# Nanobody swaps against a Frigoribacterium DUF5753 domain-containing protein

The target is a DUF5753 domain-containing protein from Frigoribacterium.

Target sequence: MSSMESLESQVRALGLGHLNYVIGDPEASKPYALVIAKKAEIWTTFFVDERGLVEEQSVRTYGDQEAASADFIRLLRNMARIAEIDAELAARRRAAGQS

Starting nanobody, numbered sequentially along the chain: DVQLVESGGGLVQPGGSLRLSCAASESTLSILALAWYRQGPGEQRELVAVINSDGSANYADSVKGRFTISRDNAKNMVYLLMSNLRPEDTAVYYCNRYLRTPWGQGTQVTVSS

Predicted structure:
């Protein structure tokens, strides 16, 4: 069983499985996805922009999978928090426009 | 467009040391992860070391404990200090933004008695 399958299970167990991410594909081009992958023995996380290109400022490398996975989960939690804030703001705008 | 120019290569004996330099044309590289790669004779290009924007560094297993990547953002420089050099470290060394092309001319390191 690969350690990437274990990370996928952990992400889902934390309730983060609905977020936009890709595990294990260093060439991922899915827009707005957070990516974790290994290239040339070095673990990397990066964000893909709206054009399907790597957002270069988001790129970070790690010495091992444990460090990369921990940070990947932290970043996913940040994405979830931002999504919650955006949903709350949108709900307030709808309520204000209906009142 | 950002240009990266490698220098500092040369001929060195096994066990010796050499410091490679990488000069960037613009300060915007300070927010980016930067890397050294190498390509030996008849070999595919391989990643050697990466330095994150915060200065933390990660290395290929083949060079851990022998090579040190560092950056000086004030001077727009990246360095690779190579110690305890071996013949198998003979390669053209390239500096670039991590995961980006195109490549520069590189700098030749030859480790030979």
């Amino acid at each position: 069983m690969s350690s990437m399958e274990s990370l996928e299970s952990q992400v889902r167990a934390l309730g983060l499985g609905h977020l936009n991410y890709v595990i294990g594909d260093p060439e991922a081009s899915k827009p707005y996805a957070l990516v974790i992958a290994k290239k040339a023995e070095i673990w990397t996380t990066f964000f893909v922009d709206e054009r399907g290109l790597v957002e270069e400022q988001s790129v970070r490398t790690y010495g091992d999978q444990e460090a990369a996975s921990a940070d990947f989960i932290r970043l996913l939690r940040n994405m979830a928090r931002i999504a919650e804030i955006d949903a709350e703001l949108a709900a307030r705008r709808r309520a204000a426009g209906q009142s | 467009d950002v240009q990266l120019v490698e220098s500092g290569g040369g001929l060195v004996q096994p066990g010796g040391s050499l410091r490679l330099s990488c000069a960037a044309s613009e300060s915007t590289l300070s927010i980016l992860a930067l890397a050294w790669y190498r390509q030996g004779p008849g070999e595919q290009r391989e990643l050697v070391a990466v330095i994150n924007s915060d200065g933390s560094a990660n290395y290929a297993d083949s060079v851990k404990g022998r090579f040190t990547i560092s950056r000086d953002n004030a001077k727009n420089m990246v360095y690779l200090l190579m110690s305890n050099l071996r013949p198998e470290d003979t390669a053209v060394y390239y500096c670039n933004r991590y995961l980006r092309t195109p490549w520069g001319q590189g700098t030749q390191v030859t480790v030979s008695s």

All structures and outcomes described here come from computation, and none has been measured experimentally.

## CDR1 and CDR2

The first candidate carries A33V in CDR1, and predicted binding is essentially unchanged. Binder Ala33 only grazes target Val59. Valine rests against it more fully, but binder Leu32 loses contact with target Gln57, which may offset the gain. The starting design remains the incumbent.

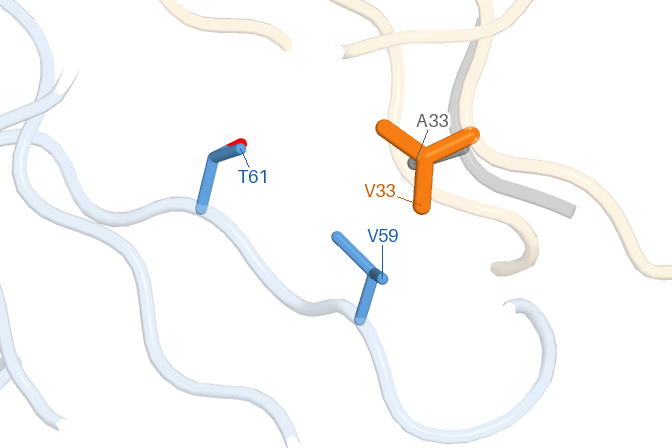
A33V near target Val59 and Thr61, with the old side chain in gray, the new one in orange and target residues in blue. Dashes in these pictures mark polar contacts in a single prediction; the discussion ignores those that don't recur across predictions.

With I31V + N58L, predicted affinity decreases sharply. In the incumbent, CDR1 Ile31 touches target Gln57, while CDR2 Asn58 lies against target Ile42 and Tyr62 and hydrogen-bonds to the Thr61 side chain and the backbone of Thr61 and Gly63. Leucine's side chain cannot form those bonds, though neither swap is isolated here. The complex cannot be modelled reliably.

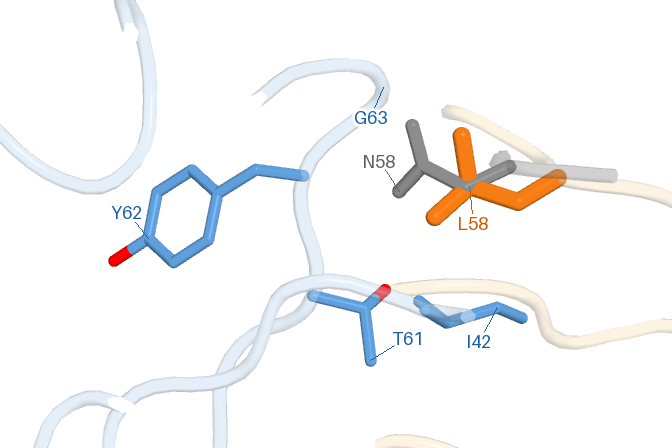
N58L beside target Ile42, Thr61, Tyr62 and Gly63.

N58M alone is predicted to bind far worse, again without a dependable binding geometry. Methionine is longer than asparagine and lacks its amide, suggesting that hydrophobic contact cannot replace the hydrogen bonds at this position.

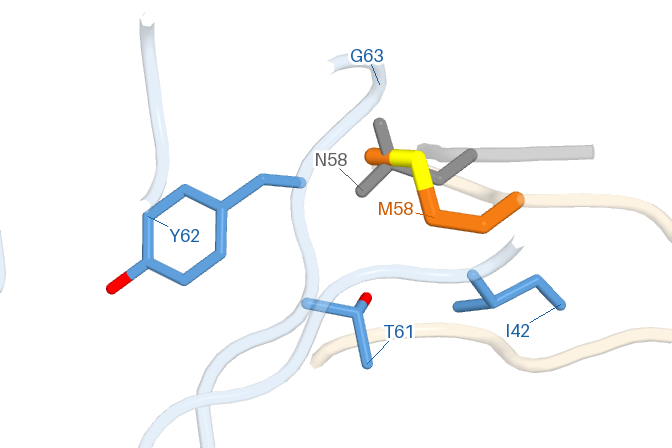
N58M beside target Ile42, Thr61, Tyr62 and Gly63.

## CDR3 and the neighbouring loops

For N52S + Y98E + L99Y, the predicted effect is strongly negative. The incumbent's CDR2 Asn52 hydrogen-bonds to target Thr61. In CDR3, Tyr98 hydrogen-bonds to target Thr44 and covers Val59 and Thr61, while Leu99 meets target Lys39. Serine may fall short of Thr61, and glutamate brings charge to a largely uncharged patch, but with no trustworthy pose the cause stays open.

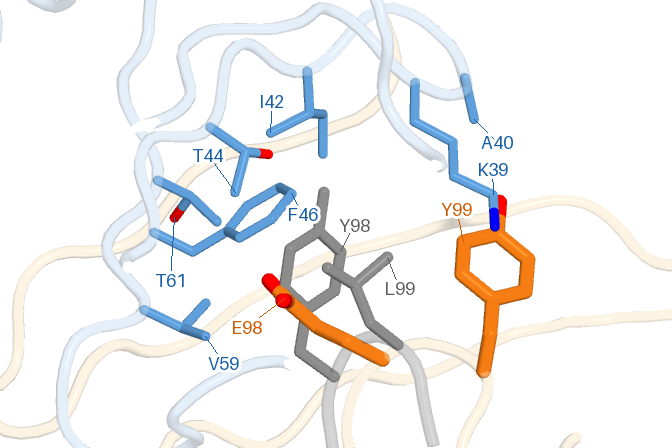
Y98E + L99Y laid onto the earlier design's pose, near target Lys39, Thr44, Phe46, Val59 and Thr61.

Computed binding goes down with I31L + Y98L. Binder Leu31 keeps the contact with target Gln57, whereas Leu98 loses the hydrogen bond to target Thr44 and only brushes Val59 and Thr61. Removing the tyrosine's ring and hydroxyl is the likelier cause.

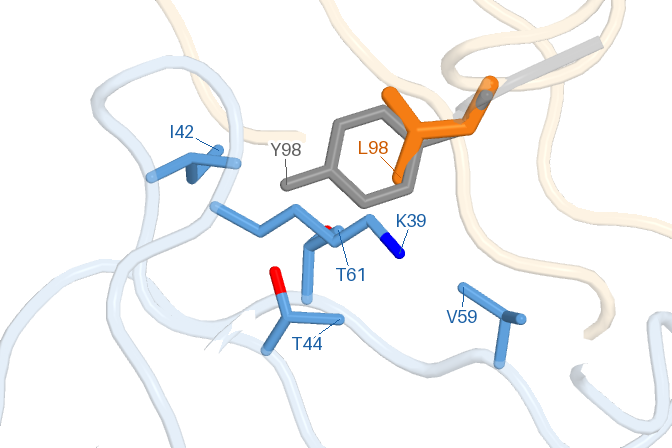
Y98L among target Thr44, Val59 and Thr61.

L99F leaves predicted affinity about level. Where binder Leu99 reaches only target Lys39, phenylalanine also meets Thr44, Phe46, Val54 and Val59. An aromatic ring suits this largely hydrophobic patch, so the contacts do not explain the absence of a gain. The incumbent stays.

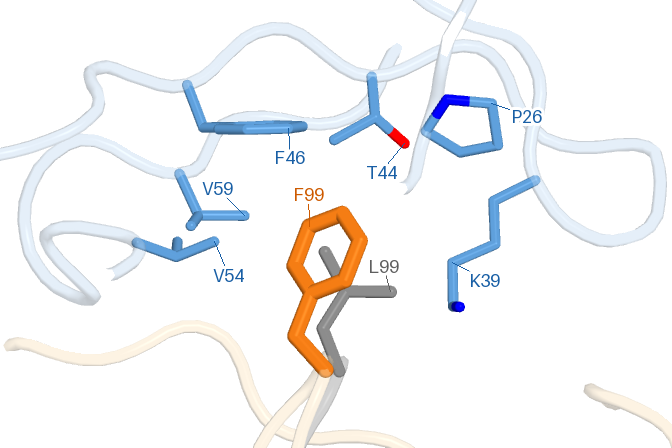
L99F among target Lys39, Thr44, Phe46, Val54 and Val59.

Predicted binding is much weaker for I31Q + N52W + D54Y, whose placement on the target is uncertain. Tryptophan replaces the small amide bonded to target Thr61, tyrosine removes the salt bridge from CDR2 Asp54 to target Arg60, and glutamine makes binder position 31 polar. Any of these could contribute.

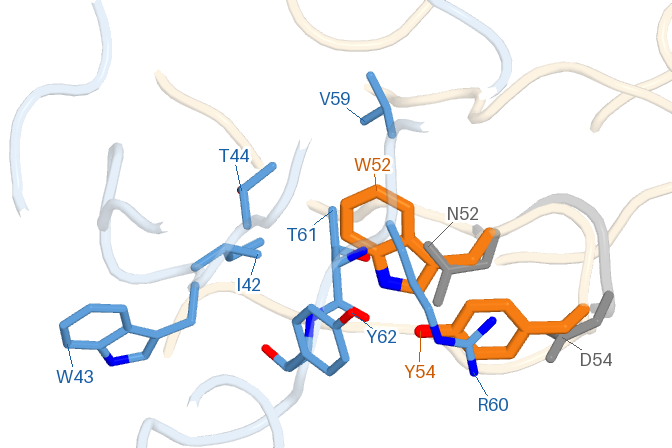
N52W + D54Y laid onto the earlier design's pose, near target Val59, Arg60, Thr61 and Tyr62.

The candidate T28L + N58Y is predicted to bind far worse and yields no credible complex. CDR1 Thr28 has no lasting contact with the target, so suspicion falls on the loss of binder Asn58 and its hydrogen bonds, although an effect on CDR1's shape cannot be excluded.

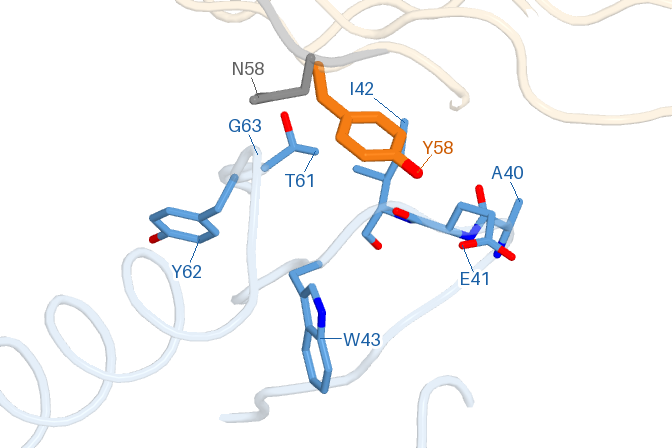
N58Y laid onto the earlier design's pose, near target Ile42, Thr61, Tyr62 and Gly63.

With I31L + Y98L + L99F, predicted affinity increases, and this candidate becomes the incumbent. Binder Leu31 still meets target Gln57, Leu98 rests on Val59, and Phe99 spreads over Lys39, Phe46, Val54 and Val59. Only L99F separates it from the earlier I31L + Y98L candidate, so phenylalanine helps in this setting despite being neutral alone. The ring may settle better beside a smaller neighbour.

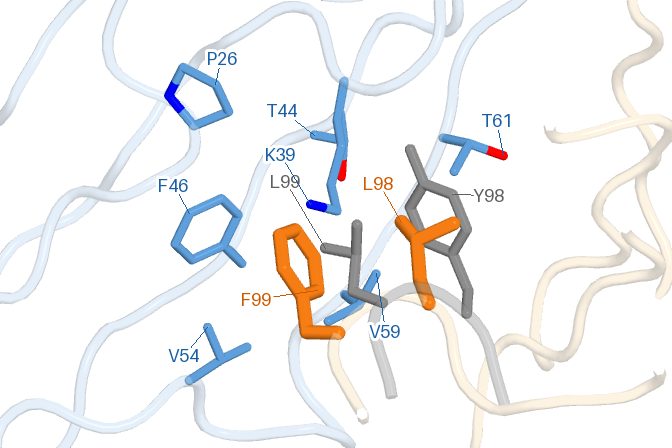
Y98L + L99F among target Lys39, Phe46, Val54 and Val59.

## The target surface from Glu56 to Gly63

On the new incumbent, A33V makes no appreciable difference to computed binding and is not kept. Alanine and valine both contact target Val59 here. Binder Leu32 again loses target Gln57, and CDR3 Arg97 loses its salt bridge to target Glu56, losses that the outcome does not reflect.

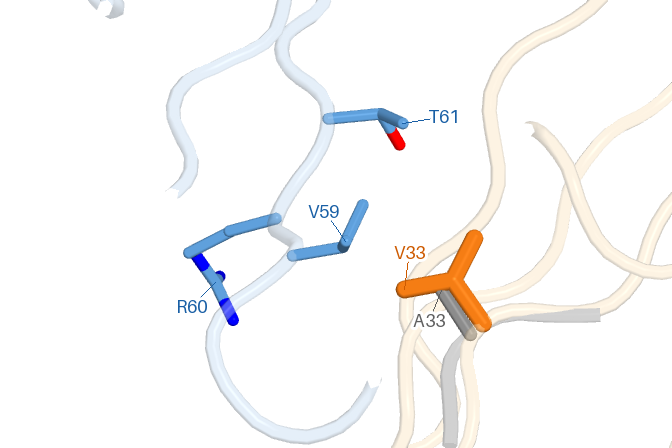
A33V near target Val59, Arg60 and Thr61.

When N58Y is tried alone, predicted binding is weaker. The tyrosine lies against target Ile42, Tyr62 and Gly63 but makes none of the asparagine's hydrogen bonds. Binder Asn52 gains contact with target Thr61, while Leu98 loses Val59. As with leucine and methionine, the missing amide plausibly accounts for the decline.

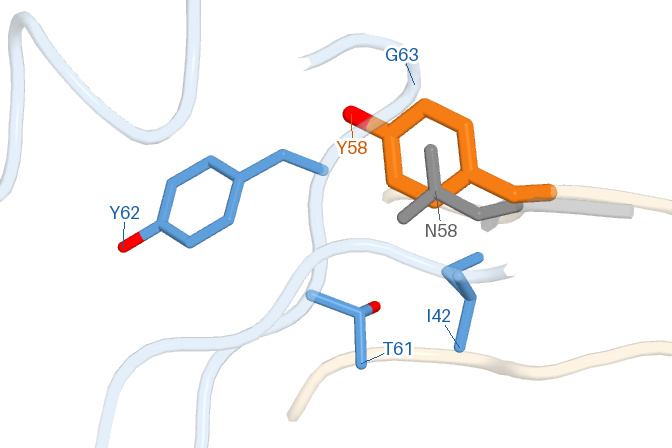
N58Y beside target Ile42, Thr61, Tyr62 and Gly63.

The predicted effect of R100G in CDR3 is positive, and the swap is carried forward. Binder Arg100 forms a salt bridge with target Glu56 in the starting design, but by now only skims it. Glycine makes no stable contact, so the contacts do not explain the gain. It may free the loop or spare a long, charged side chain that contributes little.

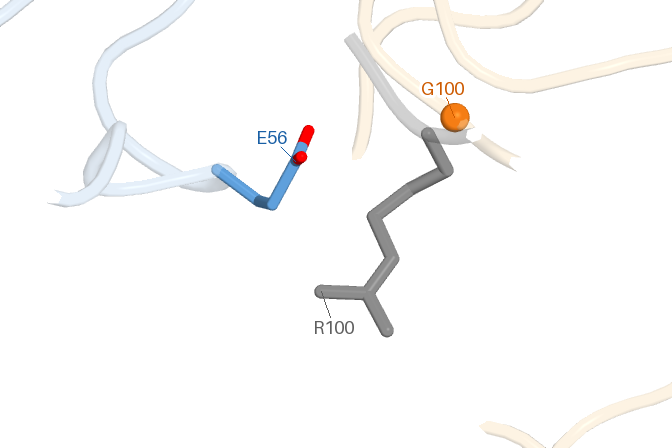
R100G near target Glu56.

Computed binding goes down steeply with A33L, and no convincing pose emerges. The incumbent's Ala33 makes only light contact with target Val59, yet the gap is probably too small for leucine.

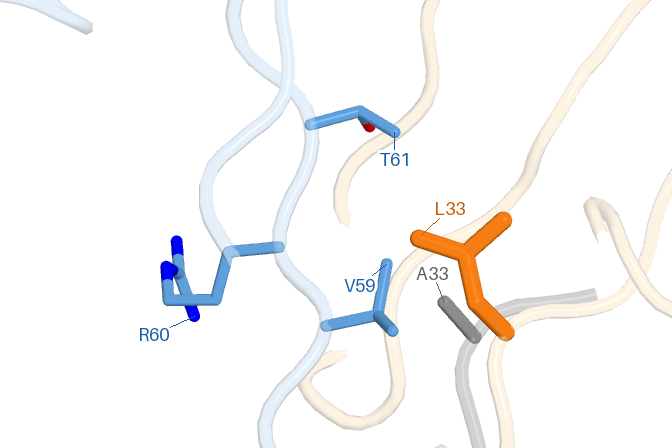
A33L near target Val59, Arg60 and Thr61.

A33V + L98Y is predicted to bind better and becomes the incumbent. Binder Val33 firms up the contact with target Val59. Leu98 touches target Thr44 and Val59; the restored tyrosine adds Lys39 and Thr61, and hydrogen-bonds to Thr44 and the Lys39 backbone. Those bonds and the earlier neutrality of A33V point toward tyrosine, but neither swap is tested alone on this background.

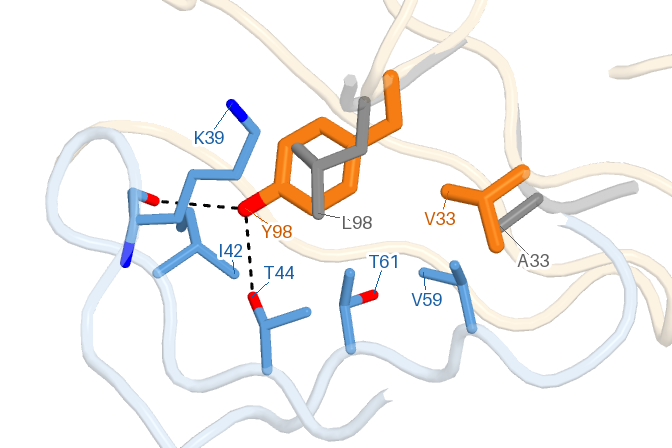
A33V + L98Y among target Lys39, Thr44, Val59 and Thr61.

For N52L + D54E, predicted affinity decreases greatly, and the binder cannot be placed with assurance. Leucine lacks the amide with which binder Asn52 bonds to the side chain and backbone of target Thr61. Glutamate keeps the charge of Asp54, but its extra length may misalign the salt bridge to target Arg60. The two effects cannot be separated.

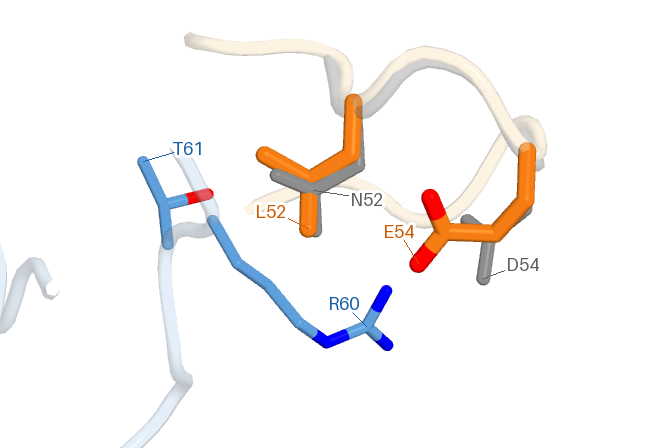
N52L + D54E laid onto the earlier design's pose, near target Arg60 and Thr61.

With V33I, predicted binding is much weaker. Isoleucine still meets target Val59, but binder Leu32 loses target Glu56 and Gln57, and Arg97 no longer lies closely against Glu56. The added carbon probably pushes these neighbours away, consistent with the result for leucine.

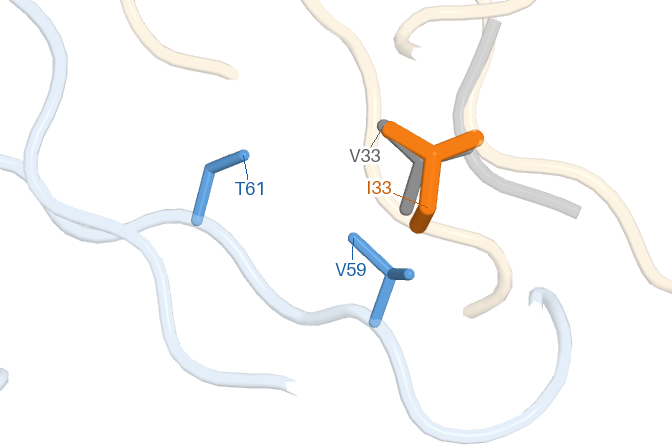
V33I near target Val59 and Thr61.

## What the target wants from a binder

The best design is the incumbent set by A33V + L98Y. It differs from the start by I31L + A33V + L99F + R100G and is predicted to bind far better, with a confidently modelled interface.

Final sequence: DVQLVESGGGLVQPGGSLRLSCAASESTLSLLVLAWYRQGPGEQRELVAVINSDGSANYADSVKGRFTISRDNAKNMVYLLMSNLRPEDTAVYYCNRYFGTPWGQGTQVTVSS

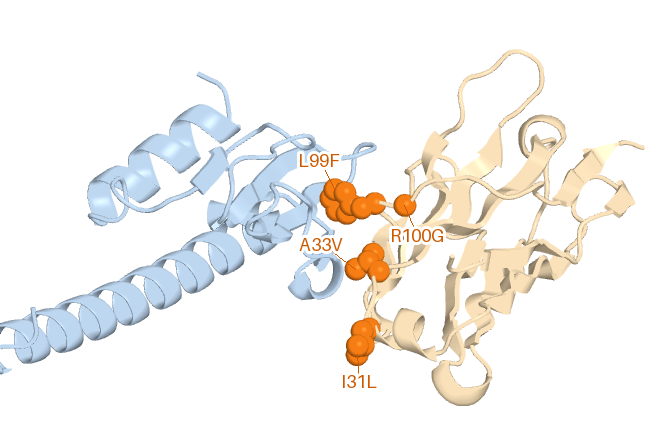
The whole final complex, with the target in pale blue, the binder in pale orange and side chains that differ from the start as orange spheres.

The predictions favor compact polar side chains in CDR2: Asn52 and Asn58 hydrogen-bonding to target Thr61, Asn58 also reaching the Gly63 backbone, and Asp54 pairing with target Arg60. The evidence is firmest for Asn58, since positions 52 and 54 change only alongside other swaps.

In CDR3 they favor aromatic rings, with Tyr98 bonding to target Thr44 and the Lys39 backbone, and Phe99 covering Phe46, Val54 and Val59. Binder Arg97 supplies the salt bridge to target Glu56, while position 100 does better as glycine than as arginine.

Aliphatic side chains complete the modelled interface: binder Leu31 and Leu32 against target Gln57, alanine or valine at position 33 against Val59, and Leu47 and Val50 against Ile42. The predictions argue against anything larger than valine at position 33, and against trading the CDR2 hydrogen bonds for hydrophobic bulk.